Variants of a helical minibinder against a nucleotidyltransferase domain

The target, a polymerase beta nucleotidyltransferase domain-containing protein: MRKKEELKLLANKCIAILTNKYQVKKIFLIGSLVHGIVHERSDIDLVVEGLPSEFYIKALSELSDIMPPGVEINLIPFEDAFESLKEKTIKEGELVYG

The starting binder, of 79 residues: NNMTPKERAAKKALVYYQMAYIKRYKKQAELLGNKELLAAVEKVEREFAEKVKGANVPEAKALFDGYVAQMEQVDREHQ

Predicted structure:
Amino acid sequence: MRKKEELKLLANKCIAILTNKYQVKKIFLIGSLVHGIVHERSDIDLVVEGLPSEFYIKALSELSDIMPPGVEINLIPFEDAFESLKEKTIKEGELVYG
Amino acid sequence: NNMTPKERAAKKALVYYQMAYIKRYKKQAELLGNKELLAAVEKVEREFAEKVKGANVPEAKALFDGYVAQMEQVDREHQ
């Protein structure tokens, strides 16, 4: 079972990769790390603005490579997210960069 | 047996990319807690996955463009 603090440290590493290497504009943290109790299946859910689509898989692979067993990273580009997810992100998400 | 090994590897890499790209919409529906949206997304994903089995690289790219258009429509219908 992962502690919330451990997942936040992993999320910070993901944020650093996205900002330093991929020069994204904004990153939001959403999902259980913002609202919830972290249980056996632990997800890090990031919505990113400014990641060109041709770099998506490379960025996702780099983030996935630093995840320990049992932790899933979900990277969602804001530009092509569902409109309702864009709204949820703006209203409830934590702006962690930009 | 009709593709060269190089072409087969290129298709595998492309389809891996396409499926990873598609799965993020399923996650969005889960994060929204929208079961109807989730079912619609899963249907489109299954249809793409089946159709792409018999596709070459140009056909897989065209199928993916159709998938993206379908996701835009699903979004509009499930606002």
């Amino acid at each position: 079972m992962r502690k919330k603090e451990e997942l936040k440290l992993l999320a910070n590493k993901c944020i650093a990769i996205l900002t330093n290497k991929y020069q994204v504009k904004k990153i939001f943290l959403i999902g259980s790390l913002v609202h919830g109790i972290v249980h056996e299946r632990s997800d890090i859910d990031l919505v990113v603005e400014g990641l060109p689509s041709e770099f998506y898989i490379k960025a996702l692979s780099e983030l996935s490579d630093i995840m320990p067993p049992g932790v899933e990273i979900n990277l969602i580009p804001f530009e092509d997210a569902f409109e309702s997810l864009k709204e949820k992100t703006i209203k409830e998400g934590e702006l962690v960069y930009g | 047996n009709n593709m060269t090994p190089k072409e087969r590897a290129a298709k595998k890499a492309l389809v891996y990319y396409q499926m990873a790209y598609i799965k993020r919409y399923k996650k969005q529906a889960e994060l929204l807690g929208n079961k109807e949206l989730l079912a619609a997304v899963e249907k489109v994903e299954r249809e793409f996955a089946e159709k792409v089995k018999g596709a070459n690289v140009p056909e897989a790219k065209a199928l993916f463009d159709g998938y993206v258009a379908q996701m835009e429509q699903v979004d509009r219908e499930h606002q």

The site centred on the target's loop residue Phe82, which all three binder helices touched. Around it lay the target's nonpolar Ile76, Pro77 and Leu85, with Tyr56 and Ile57 toward one end and the acidic strand residues Asp43 and Asp45 toward the other.

All structures and outcomes were computed, with no laboratory measurement. Each round was compared with the parent sequence, the best design up to that point.

Round 1. The Lys27→Asn, Leu32→Tyr variant was predicted to bind far less strongly than the parent sequence. On the binder's first helix, Lys27 had formed salt bridges with target Asp43 and Asp45, while Leu32 had rested against target Ser84, Leu85 and Lys88. The variant could not be placed reliably, leaving lost charge and added bulk both plausible causes.

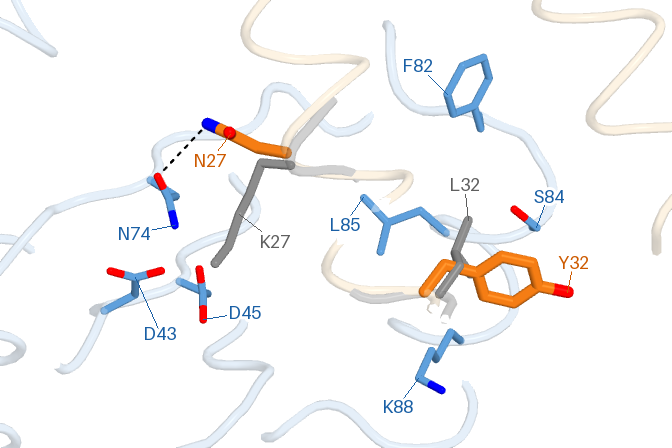
Lys27→Asn and Leu32→Tyr near target Asp43, Asp45 and Leu85, with old side chains gray, new ones orange and target residues blue. These views use one predicted model apiece and draw its polar contacts as dashes; only those that persist from model to model count as bonds in the text.

Round 2. With Leu31→Gln and Asp75→Gly, predicted affinity was maintained. On the first helix, Gln31 kept contact with target Ile30, gave up Leu85 and hydrogen-bonded to Asp45. On the third, glycine lost a hydrogen bond to the target's Glu83 backbone but removed a charge repulsion there, perhaps an even trade. Binder Lys27 switched from target Asp43 and Asp45 to target Glu72.

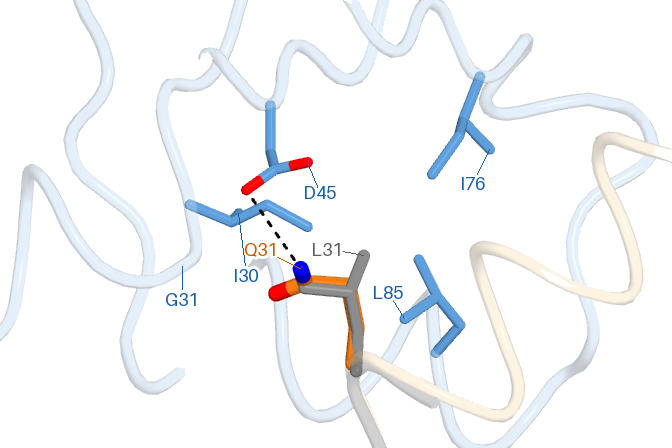
Leu31→Gln beside target Ile30, Asp45 and Leu85.

Round 3. For Tyr17→Glu with Gln28→Lys, the computed verdict was a greatly impaired binder. On the first helix, Tyr17 had covered target Ile57, and Gln28 had nestled among target Ile76, Ala81, Phe82 and Leu85, hydrogen-bonding to the Phe82 backbone. No dependable complex emerged. Either new charge may have been costly in such nonpolar surroundings.

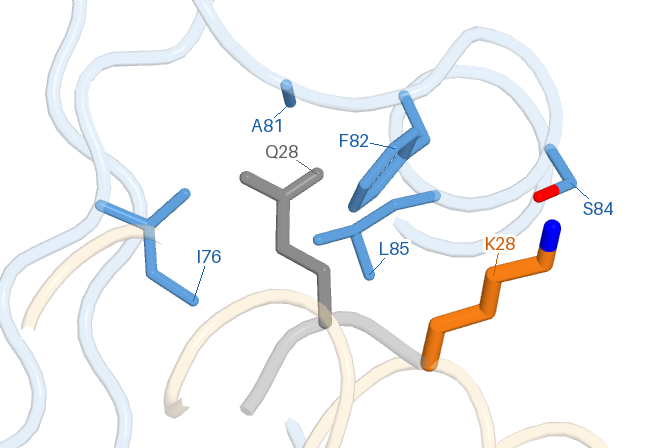
Gln28→Lys among target Ile76, Phe82 and Leu85.

Round 4. Swapping in Ala20→Ile and Lys27→Asp left modelled binding much like that of the parent sequence. Asp27 forfeited the salt bridges to the target's aspartates, while the larger Ile20, also on the first helix, made fuller contact with target Ile57. Either packing offset the loss or those bridges mattered little.

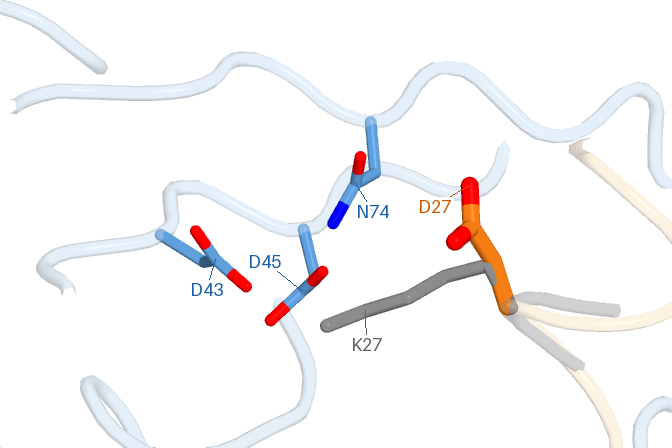
Lys27→Asp near target Asp43, Asp45 and Asn74.

Round 5. Lys27→Asn with Gln28→Tyr was flagged in the prediction as probably far looser, and no trustworthy binding geometry was found. Since round 4 had tolerated losing the lysine, suspicion fell on position 28, where an aromatic ring may not have fitted glutamine's niche against target Phe82.

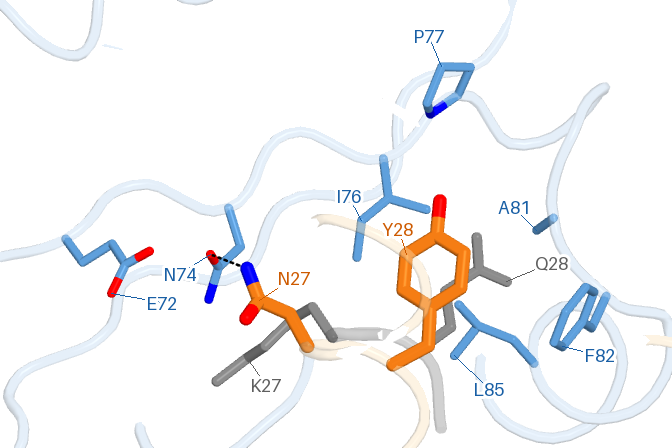
Lys27→Asn and Gln28→Tyr with target Asn74, Ile76 and Phe82.

Round 6. The Leu31→Gln, Leu37→Gly variant was predicted to bind about as strongly as the parent sequence. Gln31 again hydrogen-bonded to target Asp45. The binder's second helix lost its contacts with target Phe82 at both positions 37 and 41, suggesting that it played only a supporting part.

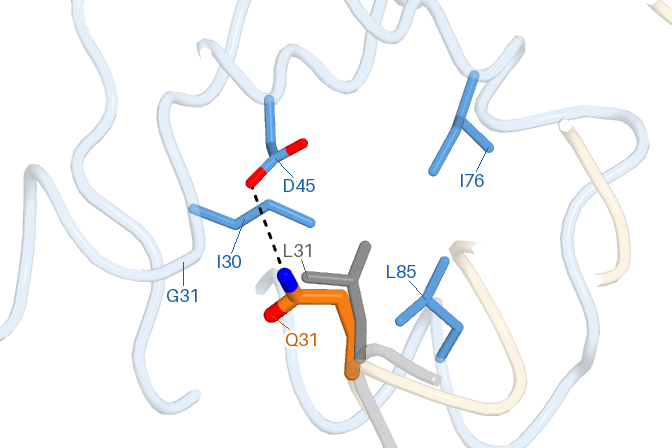
Leu31→Gln with target Ile30, Asp45 and Ile76.

Round 7. With Tyr16→Ile and Glu72→Met, predicted affinity increased. Neither side chain at position 16, on the first helix, touched the target steadily. On the binder's third helix, Glu72 had also been idle, but Met72 lay against target Phe82, taking over from binder Met71. Flexible, nonpolar methionine suits an aromatic ring and may explain the gain, although it was not tested alone. Both edits were carried forward.

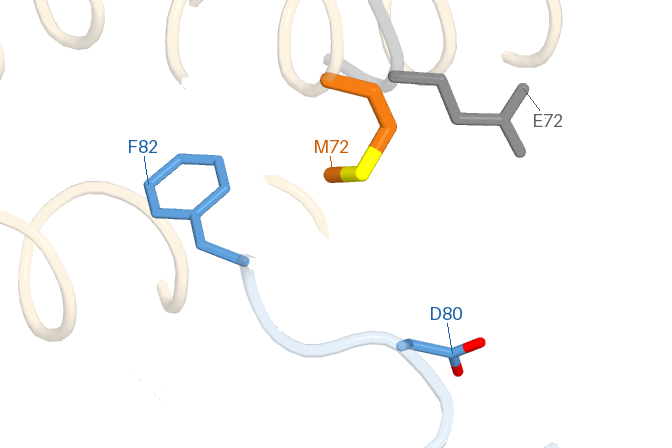
Glu72→Met near target Asp80 and Phe82.

Round 8. For Arg24→Tyr with Asp75→Ile, the computed verdict was severely impaired binding. On the first helix, Tyr24 exchanged a salt bridge with target Asp80 for hydrogen bonds to the target backbone at Pro77, Asp80 and Ala81. Ile75 still touched target Phe82 but could not hydrogen-bond to Glu83 or Ser84. Those losses, or bulk at position 24, may have outweighed the new bonds.

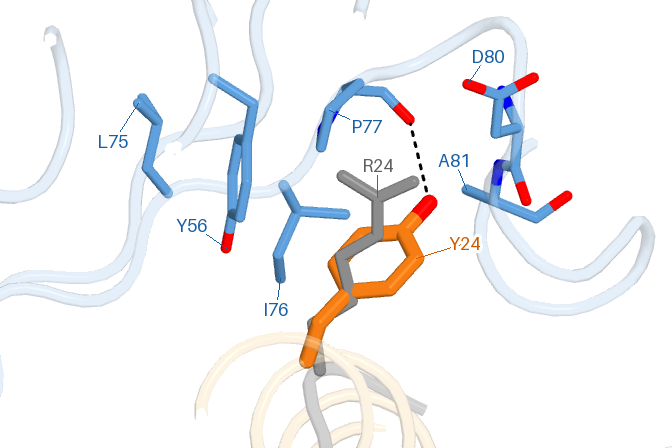
Arg24→Tyr beside target Pro77, Asp80 and Ala81.

Round 9. Swapping in Tyr17→Leu and Tyr25→Phe left expected binding essentially unchanged. Leu17 still met target Ile57. Phe25, on the first helix, stayed against target Phe82 but lacked the hydroxyl that had bonded to the Asp80 backbone. Nonpolar contact appeared sufficient at both positions.

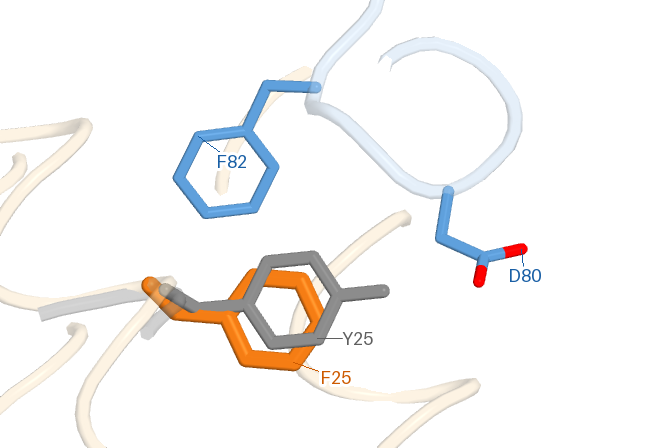
Tyr25→Phe with target Asp80 and Phe82.

Round 10. Arg24→Met with Gln28→Arg was flagged as probably much looser in the model, which gave no reliable arrangement of the partners. Methionine could not replace the salt bridge to target Asp80, and arginine was plausibly too long and too charged for the niche beside target Phe82.

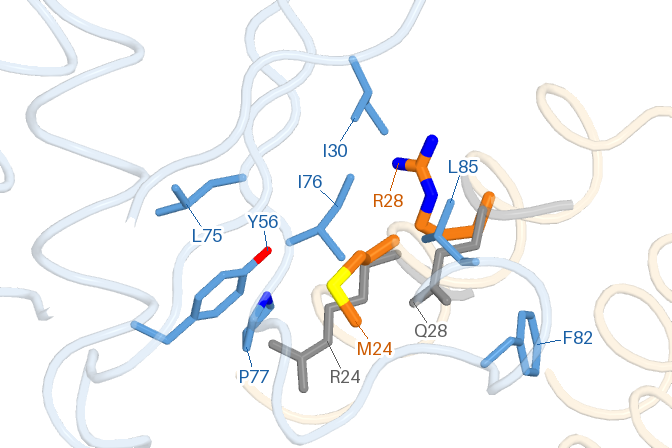
Arg24→Met and Gln28→Arg near target Pro77, Phe82 and Leu85.

Round 11. The Lys27→Arg, Gln79→Arg variant was predicted to bind more strongly than the parent sequence. Arg27 preserved the salt bridges to target Asp43 and Asp45, despite lying near target Arg41. At the binder's C-terminus, Gln79 had only grazed target Ser84, whereas Arg79 leaned on it and paired with Glu87. Either arginine could have helped by complementing acidic surface, and both were kept.

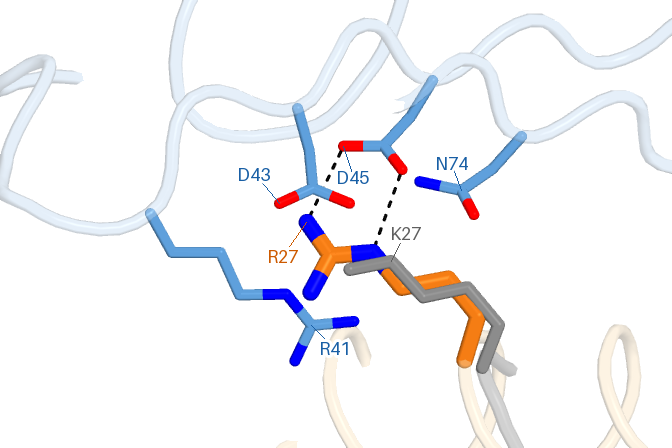
Lys27→Arg among target Arg41, Asp43 and Asp45.

Round 12. With Tyr21→Met and Arg24→Ser, predicted affinity increased greatly. In the parent sequence, these first-helix residues had touched target Asp80 and Tyr56, respectively. Met21 now spanned target Tyr56, Pro77 and Asp80, while Ser24 merely brushed the surface. Binder Ile16 and Tyr17 gained contacts with target Ile57 and Tyr56, so shedding bulk may have let the helix settle better. The edits were carried forward together, their contributions unseparated.

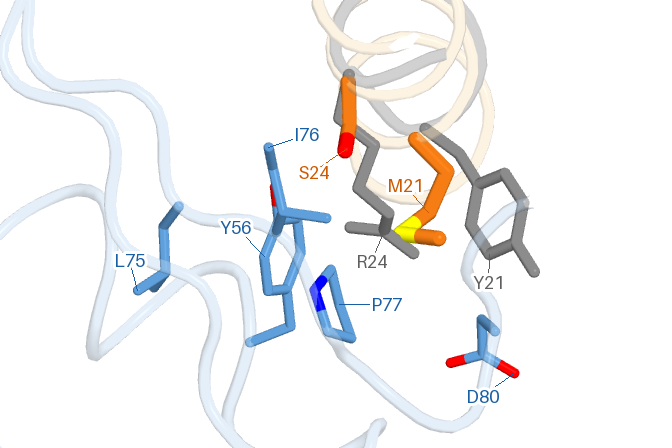
Tyr21→Met and Arg24→Ser beside target Tyr56, Pro77 and Asp80.

Round 13. For Met21→Gly with Arg79→Gln, the computed verdict was an equivalent binder. Methionine's packing vanished, as did the salt bridge to target Glu87. The contacts did not explain why this cost so little.

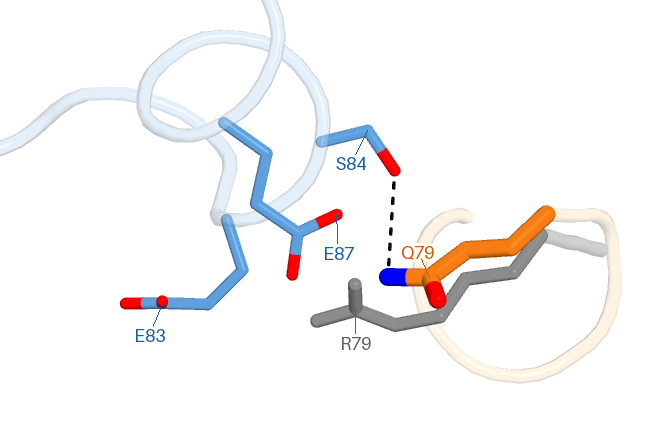
Arg79→Gln near target Glu83, Ser84 and Glu87.

Round 14. Swapping in Tyr25→Glu and Glu30→Tyr gave modelled binding on a par with the parent sequence. Glu25 still touched target Phe82 but lost the bond to the Asp80 backbone. Further along the helix, Tyr30 surrendered a salt bridge with target Arg41 and found no lasting partner. Neither polar link seemed essential.

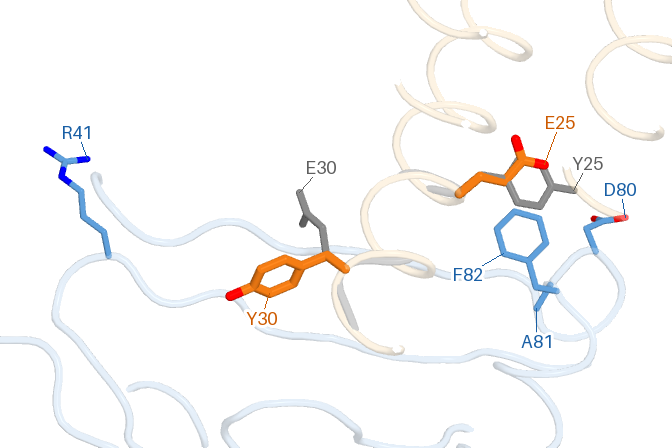
Tyr25→Glu and Glu30→Tyr with target Arg41, Asp80 and Phe82.

Round 15. Met21→Ala with Arg79→Gln was flagged as probably indistinguishable from the parent sequence in predicted binding. Neither new residue reached the target consistently. Together with round 13, this hinted that the gain in round 12 owed more to removing large side chains than to methionine's own contacts.

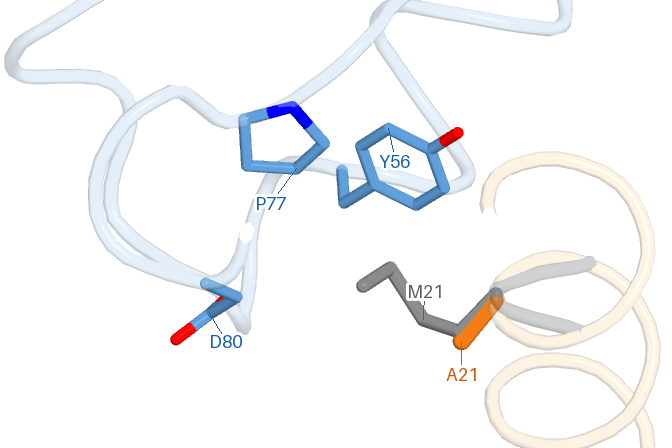
Met21→Ala near target Tyr56, Pro77 and Asp80.

Round 16. The Arg27→Asn, Arg79→Met variant was expected to bind about as strongly as the parent sequence. Both positions lost their salt bridges, but Asn27 hydrogen-bonded to target Asn74, and Met79 lay along target Glu83, Ser84 and Glu87. Tolerance of Asn27 cast suspicion on Leu32→Tyr in round 1, although the parent sequence had since changed.

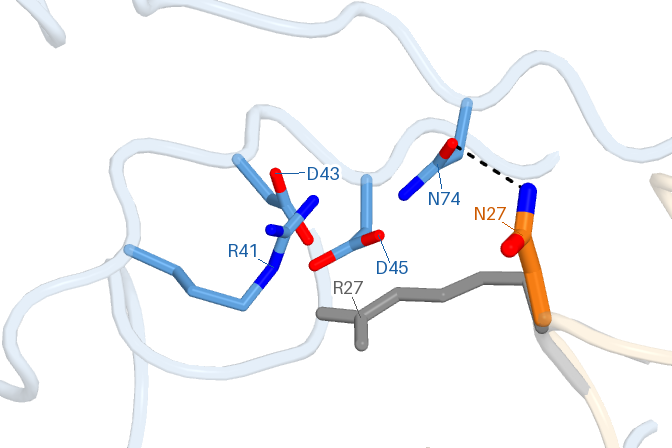
Arg27→Asn beside target Asp43, Asp45 and Asn74.

Round 17. With Glu42→Lys and Arg79→Gln, predicted affinity was maintained. Position 42, on the second helix, made no persistent target contact with either charge, and the salt bridge from position 79 to target Glu87 again appeared dispensable.

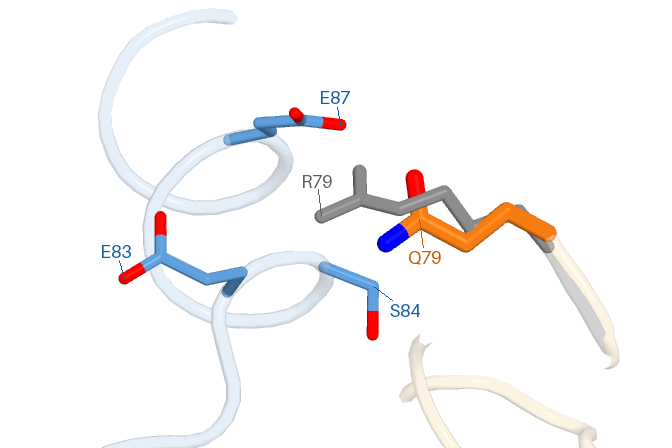
Arg79→Gln with target Glu83, Ser84 and Glu87.

The best design came from round 12. It carried Tyr16→Ile, Tyr21→Met, Arg24→Ser, Lys27→Arg, Glu72→Met and Gln79→Arg, and was predicted to bind far better than the start, with a confidently modelled interface.

Its sequence: NNMTPKERAAKKALVIYQMAMIKSYKRQAELLGNKELLAAVEKVEREFAEKVKGANVPEAKALFDGYVAQMMQVDREHR

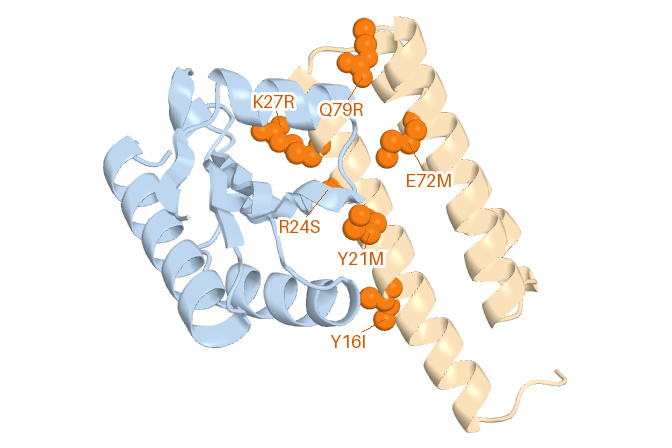
The final complex, with the target pale blue, the binder pale orange and side chains that differ from the start as orange spheres.

The predictions favored a binder that surrounded target Phe82 with largely nonpolar side chains, including Tyr25 and Met72, and bonded to its backbone through Gln28. They also favored leucine at 32 against target Leu85, nonpolar contact with target Ile57 from positions 16 and 17, and a small serine at 24 paired with methionine or something smaller at 21. Arginines at 27 and 79 suited the target's acidic patches but were replaceable once the other edits were in place.

The changes to avoid, each seen only alongside a second edit, were lysine, arginine or tyrosine at 28, tyrosine at 32, and tyrosine at 24 combined with isoleucine at 75. Overall, the predictions favored a close fit of the first helix over any particular salt bridge.